# Editing a nanobody against a Marinomonas anti-sigma factor antagonist

The target is an anti-sigma factor antagonist from an unclassified Marinomonas.

Target sequence: MIMQTQYDEKKHALVIQIEGRFDFSCHKAFKDAYSSVESNCKFELDMTKVTYVDSSALGMLLLLRDYAGGDQGEIVLSHCNDAVEKILRIANFDRLFSLH

Starting nanobody, numbered sequentially rather than by an antibody scheme: QVQLVESGGGLVQAGGSLRLACIASGRSISFFAMAWFRQAPGKEREFVAAINWNGGSTYYGESVKGRFTISRDNAKNTVYLQMNRLKPEDTAVYFCAAGFFAPGTKATEEDVDFWGQGTQVTVSS

Predicted complex (target, then binder):
């Protein structure tokens, strides 16, 4: 698993790029990444290279949402592959996150 | 936010059994690994048992292995600890914990995102 961050000045957003499996092993790195910025920041998770998500990943996304202010937060999951997107939509995460 | 509330503690004679329950609210526990910890007076909090998000993998501390069973019912948002053949040294406050732990290994407190308030278990000789 590889996780990289950069702040996108144009979007006023923290971009978190995730590569490989998004599972429990990502917990500390993911939490460190999003907690490095103010909670009112916009968040974009670049999922282009994510190959796998499980229930742990869904839980970690919910914790990010809690950090970002719940319904007040702006979180985008971008470039999910078909399998990952299906998992997210079955869990009704399209109601909680913006999927692009 | 996940709120965890333990119940089922109390006084029991050595050799007896108790079943602890930890009821979660705010969010489904189906996203979390769950664990029980305990803290005896004057001692550090110690790991008791862990169970992965779907119940497929469990792990026990050496002192409780074979006597305690952790289980979960995600439909009821509840985690249980069945404690059999209780000994006076099992006397402690038992805490429910939720987080992200490696399956089949001991949980550490660093990996816990949510703690319950604890329930007292007292085992009399």
């Amino acid at each position: 698993m590889i996780m990289q961050t950069q702040y996108d000045e144009k979007k006023h957003a923290l971009v978190i790029q995730i590569e490989g499996r998004f599972d429990f092993s990502c917990h500390k790195a993911f939490k460190d990444a999003y907690s490095s910025v103010e909670s009112n920041c916009k968040f974009e998770l670049d999922m282009t290279k994510v190959t796998y998500v499980d229930s742990s990943a869904l839980g970690m996304l919910l914790l990010l949402r809690d950090y970002a202010g719940g319904d007040q937060g702006e979180i985008v999951l971008s470039h999910c592959n078909d399998a990952v997107e299906k998992i997210l939509r079955i869990a009704n995460f399209d109601r909680l996150f913006s999927l692009h | 936010q996940v709120q965890l509330v333990e119940s089922g503690g109390g006084l029991v004679q050595a050799g007896g059994s108790l079943r602890l329950a930890c009821i979660a609210s705010g969010r489904s526990i189906s996203f979390f690994a769950m664990a029980w910890f305990r803290q005896a007076p004057g001692k550090e909090r110690e790991f008791v048992a862990a169970i992965n998000w779907n119940g497929g993998s469990t792990y026990y501390g050496e002192s409780v292995k074979g006597r305690f069973t952790i289980s979960r019912d995600n439909a009821k948002n509840t985690v249980y600890l069945q404690m059999n053949r209780l000994k006076p040294e099992d006397t402690a406050v038992y805490f429910c914990a939720a987080g992200f732990f490696a399956p089949g290994t001991k949980a550490t407190e660093e990996d816990v995102d949510f703690w319950g308030q604890g329930t007292q278990v007292t085992v009399s000789s």

All structures here are computed, as is every verdict on whether binding rises or falls, and none has been checked by experiment.

## CDR1, CDR3 and the target helix around L62 and L63

The first candidate, R27->M + S30->H + F31->L + F100->L, scores below the starting design, which serves as the reference until something improves on it. In the reference, binder R27 lies against target L62 and forms a salt bridge with D66, while binder S30 makes a backbone hydrogen bond to target S55. Binder F31 covers target L58, G59 and L62, and binder F100 sits among target H27, S56, G59, M60 and L63.

The candidate cannot be placed reliably, so its contacts are unknown. Removing a charge and shrinking two rings could each cost something, but the edits cannot be separated here.

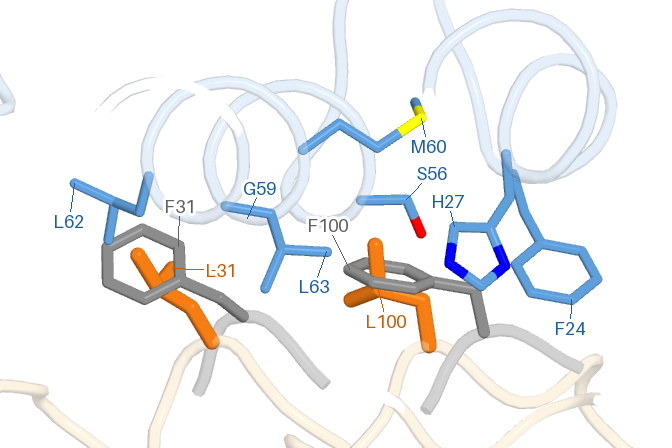
F100->L and F31->L near target H27, G59, L62 and L63, with old side chains in gray, new ones in orange and target residues in blue. Throughout, dashed lines are the polar contacts of just the one model drawn; some don't hold up in repeat predictions, and the text doesn't count them.

R27->N + F32->P + F100->H + E110->Q is expected to be a weaker binder than the reference. Binder F32 originally rests on target L63, and binder E110 only grazes target K28. No dependable pose emerges, so we can only reason from chemistry: asparagine cannot keep the salt bridge to target D66, proline constrains the CDR1 backbone, and histidine brings a more polar ring to a largely hydrophobic patch.

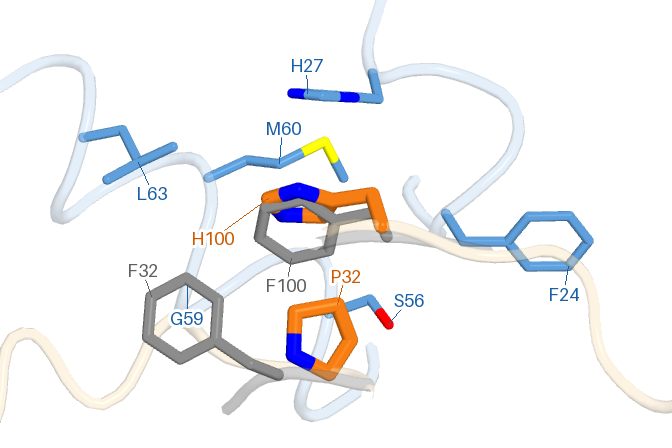
F100->H and F32->P, laid onto the reference pose, with target H27, M60 and L63.

The single edit F31->W is predicted to be harmful. The phenylalanine it replaces lies over target G59, between L58 and L62, where the lack of a side chain on glycine lets a ring approach the helix closely. The larger indole may not fit that space, although the modelled complex is too uncertain to show a clash.

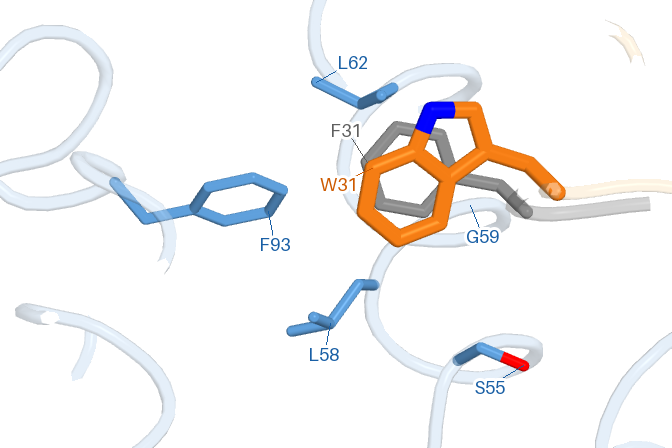
F31->W beside target S55, L58, G59, L62 and F93.

F100->Y + D113->G gives a predicted loss. In the reference, binder D113 hydrogen-bonds to target H27, pairs with target K31 and leans on target L63. Glycine removes that side chain and loosens the backbone, while tyrosine adds a hydroxyl to a ring already surrounded by target residues. Either could be responsible, and there is no trustworthy pose to consult.

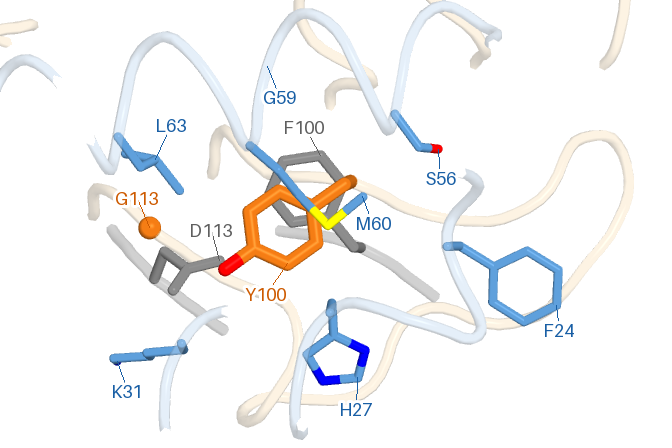
F100->Y and D113->G with target H27, K31, M60 and L63.

## CDR2 at the target serines, and the loops on either side

W53->N + F101->L + A102->S + D113->T is expected to be a much stronger binder, and it becomes the reference with all four edits. In CDR2, W53 simply rested on target S55, whereas N53 hydrogen-bonds to both S55 and S56. A small amide is a natural partner for two serines.

In CDR3, position 101 still just brushes target F24, and S102 lies against it as alanine did. T113 gives up the aspartate's bonds to target H27 and K31, keeping only a faint touch on L63, so those bonds appear dispensable in this combination. The new CDR2 hydrogen bonds are an attractive explanation, but this candidate does not isolate them.

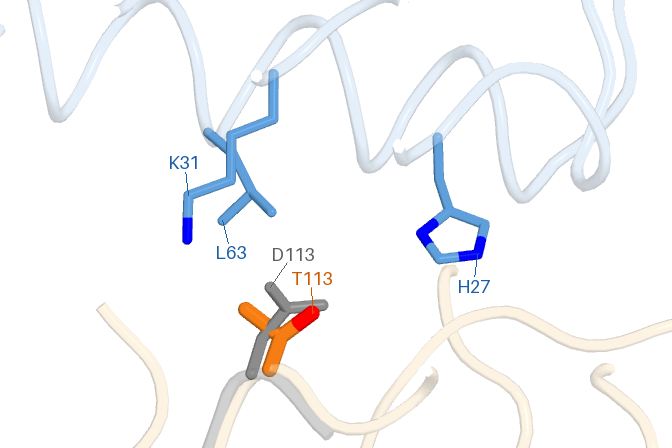
D113->T next to target H27, K31 and L63.

N53->R + L101->F + S102->R + K106->S scores far below the new reference. Long, charged arginines replace two small binder residues, one bonded to target S55 and S56 and the other close against target F24. Binder K106 had no stable contact to lose. Crowding by the arginines is plausible, but with no reliable placement it remains a guess.

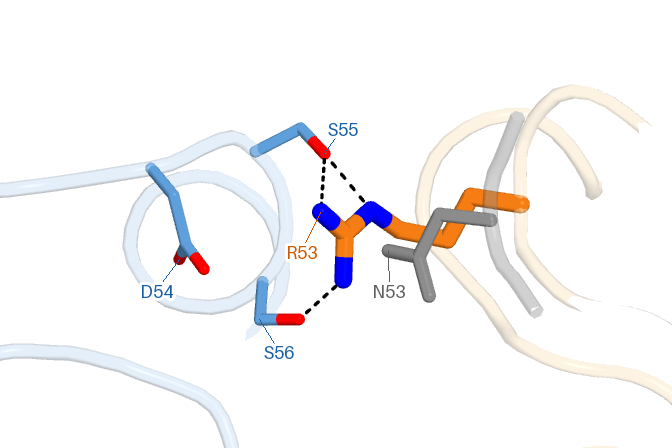
N53->R facing target D54, S55 and S56.

With R27->Y + F31->L, the predicted loss is large. Tyrosine cannot supply the positive charge that binder R27 offers target D66, and leucine has less flat surface than phenylalanine to lay over target L58, G59 and L62. The binding mode is unresolved, though both edits could reasonably loosen CDR1's hold on the helix.

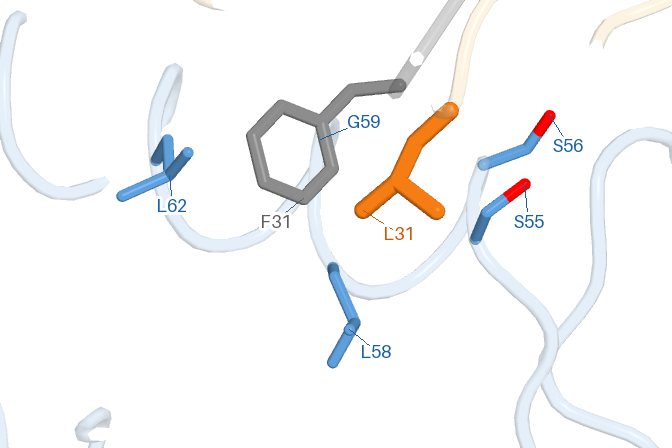
F31->L, superimposed on the reference pose, near target L58, G59 and L62.

## CDR3 around target F24, H27 and K28

L101->F alone is predicted to be helpful, and the restored phenylalanine is carried forward in the reference. Either side chain makes only glancing contact with target F24. The difference appears farther along the loop, where binder D111 now packs against target H27, hydrogen-bonds to it and forms a salt bridge with target K28. I infer that F101 helps by shaping CDR3. This same edit was part of the unsuccessful candidate with two new arginines, which shows how a group can hide a useful member.

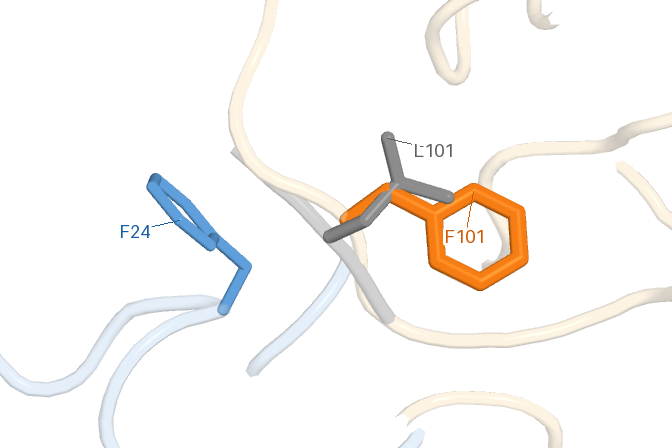
L101->F beside target F24.

F100->L makes a far poorer predicted binder. In the current reference, this ring touches target H27, S56, M60 and L63, bridging two helical segments. Leucine is also hydrophobic, but it is shorter and branched, and the candidate has no convincing pose. Since the edit stands alone, it suggests that this site needs the reach or flat shape of the ring as well as a nonpolar surface.

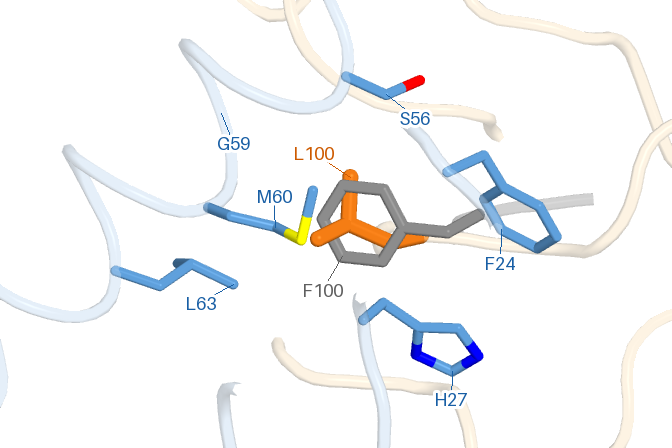
F100->L among target F24, H27, S56, G59, M60 and L63.

N53->H + F100->M + F101->I + F114->N is predicted to be very harmful. Binder H53 touches target S55 but loses both serine hydrogen bonds. M100 reaches target F24, H27, S56 and L63 but misses M60, I101 still skims target F24, and N114 lacks the hold that phenylalanine had on target L63.

The changes spread. Binder F32 gains target G59 and L62, and binder T113 settles on L63, but binder F31 leaves G59 and binder D111 loses its grip on target H27. The new packing apparently does not repay the losses.

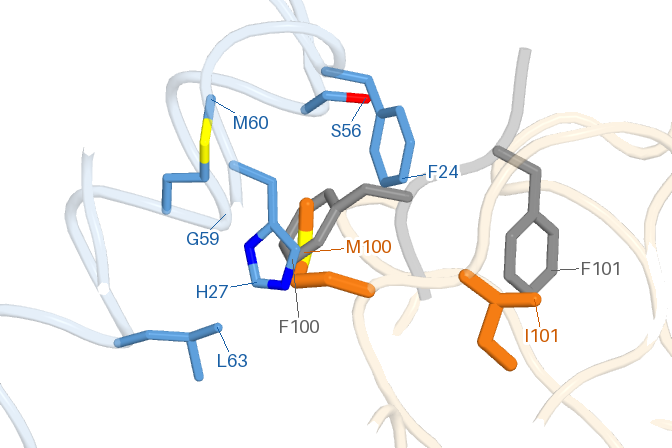
F100->M and F101->I with target F24, H27, S56, M60 and L63.

S102->K + E109->L + E110->Q + T113->F scores far below the reference. Binder K102 still meets target F24, position 109 has no lasting contact either way, and F113 actually adds packing on target H27, K31 and L63. The visible loss is at target K28, which in the reference forms salt bridges with both binder E110 and D111. Neutral Q110 merely grazes target H27, and the D111 bridge also goes. Those charge pairs may be worth more than the added aromatic contact.

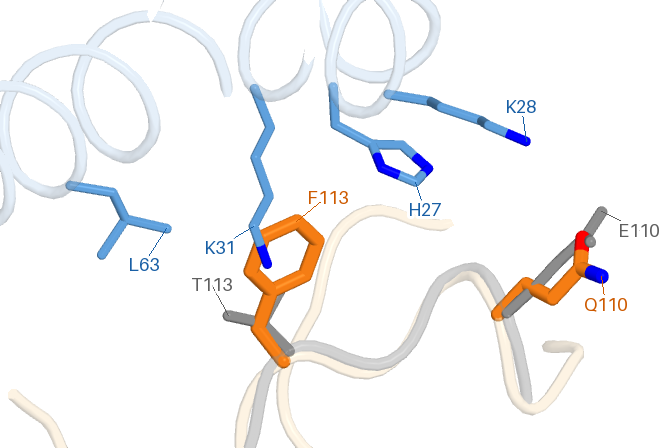
T113->F and E110->Q near target H27, K28, K31 and L63.

A large predicted loss follows S102->T + P103->G + E110->W + T113->S. Binder T102 stays on target F24, but G103 loses the contact proline made there and probably leaves the loop more flexible. S113 only brushes target H27 and L63. W110 finds no steady partner, and both salt bridges to target K28 vanish again. That repetition supports a role for the acidic pair, although neither candidate tests it alone.

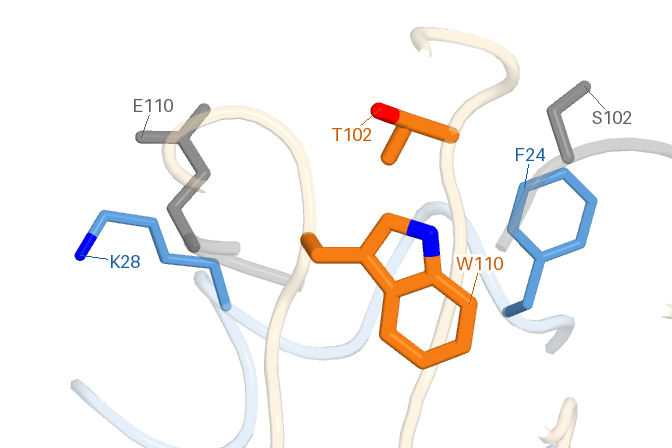
S102->T and E110->W with target F24 and K28.

## The target helix from S55 to L63 and its margins

F31->Q + N53->H + D111->Y + F114->K is expected to be a much weaker binder. Polar side chains replace the binder rings that cover target L58, G59, L62 and L63. The candidate also gives up the amide facing the target serines and one of the acids facing target K28. With so many matches disturbed and no credible pose, the blame cannot be assigned.

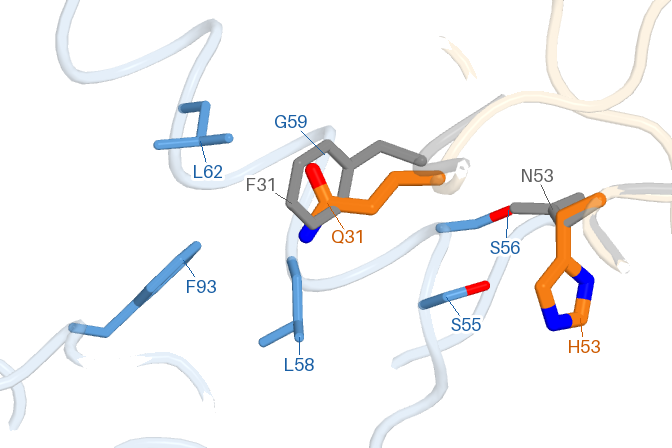
F31->Q and N53->H, overlaid on the reference pose, with target S55, S56, L58 and L62.

N54->D + T113->I brings a predicted gain, and both edits enter the reference. Binder position 54 has no persistent target contact before or after. I113 lightly touches target H27 and L63, where threonine brushed only L63. A more hydrophobic side chain may suit the neighbourhood of that leucine, but such faint contacts do not really explain the gain, and either edit could be its source.

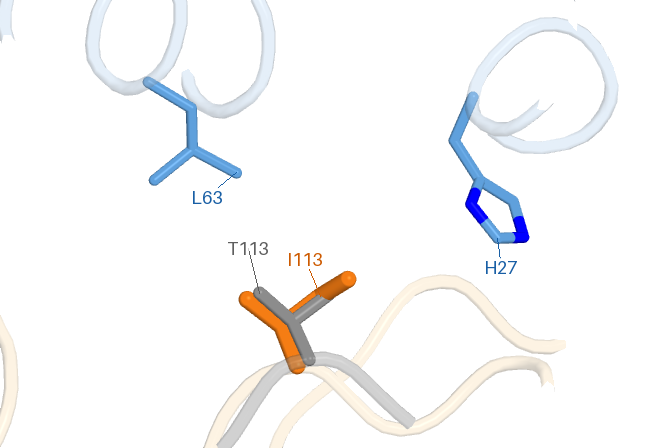
T113->I beside target H27 and L63.

On its own, F31->L scores below the reference. The phenylalanine now touches target L58, G59, L62 and F93, whereas leucine retains only G59, so the likely cost is the lost hydrophobic packing around that glycine. Tryptophan was also predicted to be harmful here. Together, the two single edits suggest a site that fits phenylalanine better than either a smaller or a larger side chain.

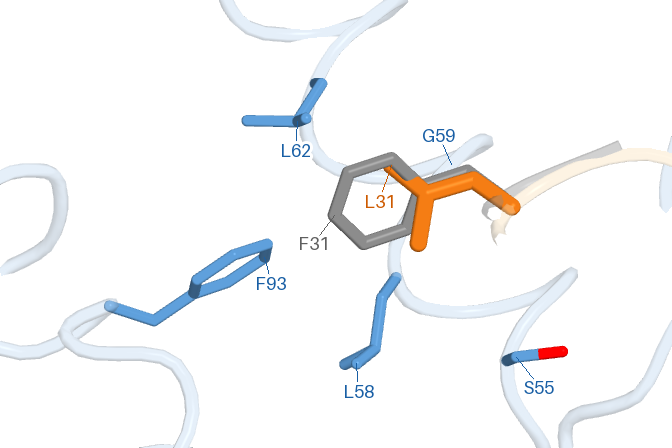
F31->L with target S55, L58, G59, L62 and F93.

## CDR2 and CDR3 between target F24 and S56

N53->T + F100->Y + P103->I + I113->M is a far poorer predicted binder. In the reference, binder F100 is enclosed by target F24, H27, S56, M60 and L63, binder P103 rests on F24, and binder I113 makes only marginal contact. Threonine may be too short to bond with both target serines, tyrosine's hydroxyl may lack room, and removing proline may relax CDR3. The pose is too uncertain to test these ideas.

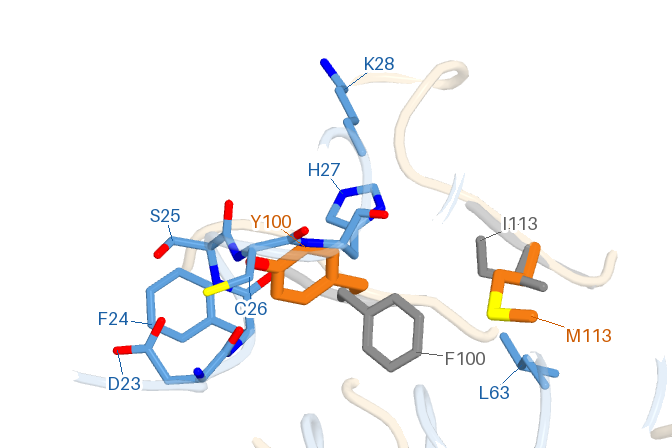
F100->Y and I113->M, laid onto the reference pose, near target F24, H27, K28 and L63.

A33->S + N53->W is predicted to be harmful. Binder position 33 makes no steady contact as either residue. The returning tryptophan lies against target F24, D54 and S55, and binder F100 picks up target G59, yet the hydrogen bonds to target S55 and S56 are gone. This strengthens the case that polar pairing at 53 matters more than bulk, though an indirect effect of S33 cannot be excluded.

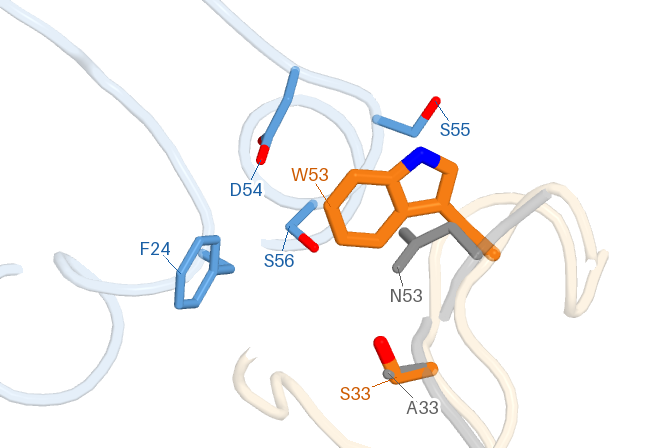
N53->W and A33->S with target F24, D54, S55 and S56.

For R27->L + F100->Y + S102->D + E110->D, the outcome is a large predicted loss. Leucine cannot form the salt bridge to target D66, and aspartate at binder 102 puts a charge where serine met the ring of target F24. Binder D110 keeps its charge but has less reach toward target K28, and position 100 again carries a hydroxyl. These are only possible causes, as the candidate has no well-defined pose.

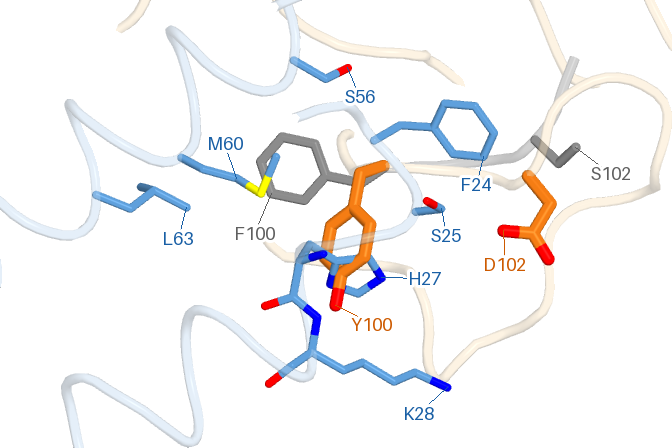
F100->Y and S102->D, superimposed on the reference pose, with target F24, H27, S56 and M60.

S30->T + F100->Y + F101->Y + P103->M scores far below the reference. Binder S30 and F101 had only slight contact, with target S55 and F24 respectively, while binder F100 and P103 both sat against F24. No reliable complex is predicted, but three closely spaced edits could well reshape this part of CDR3. Every candidate carrying Y100 is a predicted loss, although that edit never appears alone.

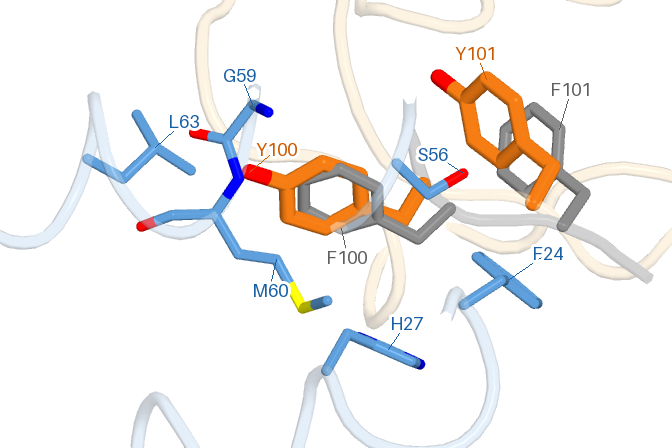
F100->Y and F101->Y among target F24, H27, S56, M60 and L63.

## The whole interface

The best design is the reference established by N54->D + T113->I. It differs from the start by W53->N + N54->D + A102->S + D113->I, has a confidently modelled interface, and is expected to be a much stronger binder than the starting nanobody.

Final sequence: QVQLVESGGGLVQAGGSLRLACIASGRSISFFAMAWFRQAPGKEREFVAAINNDGGSTYYGESVKGRFTISRDNAKNTVYLQMNRLKPEDTAVYFCAAGFFSPGTKATEEDVIFWGQGTQVTVSS

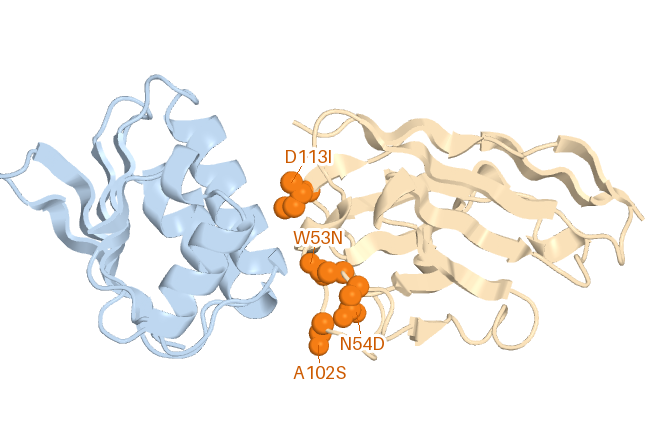
The final complex, with the target in pale blue, the binder in pale orange and side chains that differ from the start as orange spheres.

The predictions favor a hydrophobic centre built on two binder phenylalanines: F31 over target L58, G59, L62 and F93, and F100 among target F24, H27, S56, M60 and L63. Single edits support both, and also favor phenylalanine over leucine at binder 101, probably for its effect on the loop.

Around that centre, the evidence comes from grouped edits and is less certain. The predictions favor a small hydrogen-bonding amide at binder 53 for target S55 and S56, arginine at binder 27 for target D66, and acids at binder 110 and 111 for target K28, with D111 also engaging target H27. Compact binder residues S102 and P103 cover target F24, and binder F114 covers target L63. Binder 113 need not be charged, and isoleucine there is favored together with aspartate at binder 54.

The predictions argue against shrinking either central ring or enlarging the one at 31. More tentatively, they disfavor a polar ring at 100, a bulky residue at 53, and giving up the salt bridges to target K28 and D66 in exchange for more hydrophobic surface.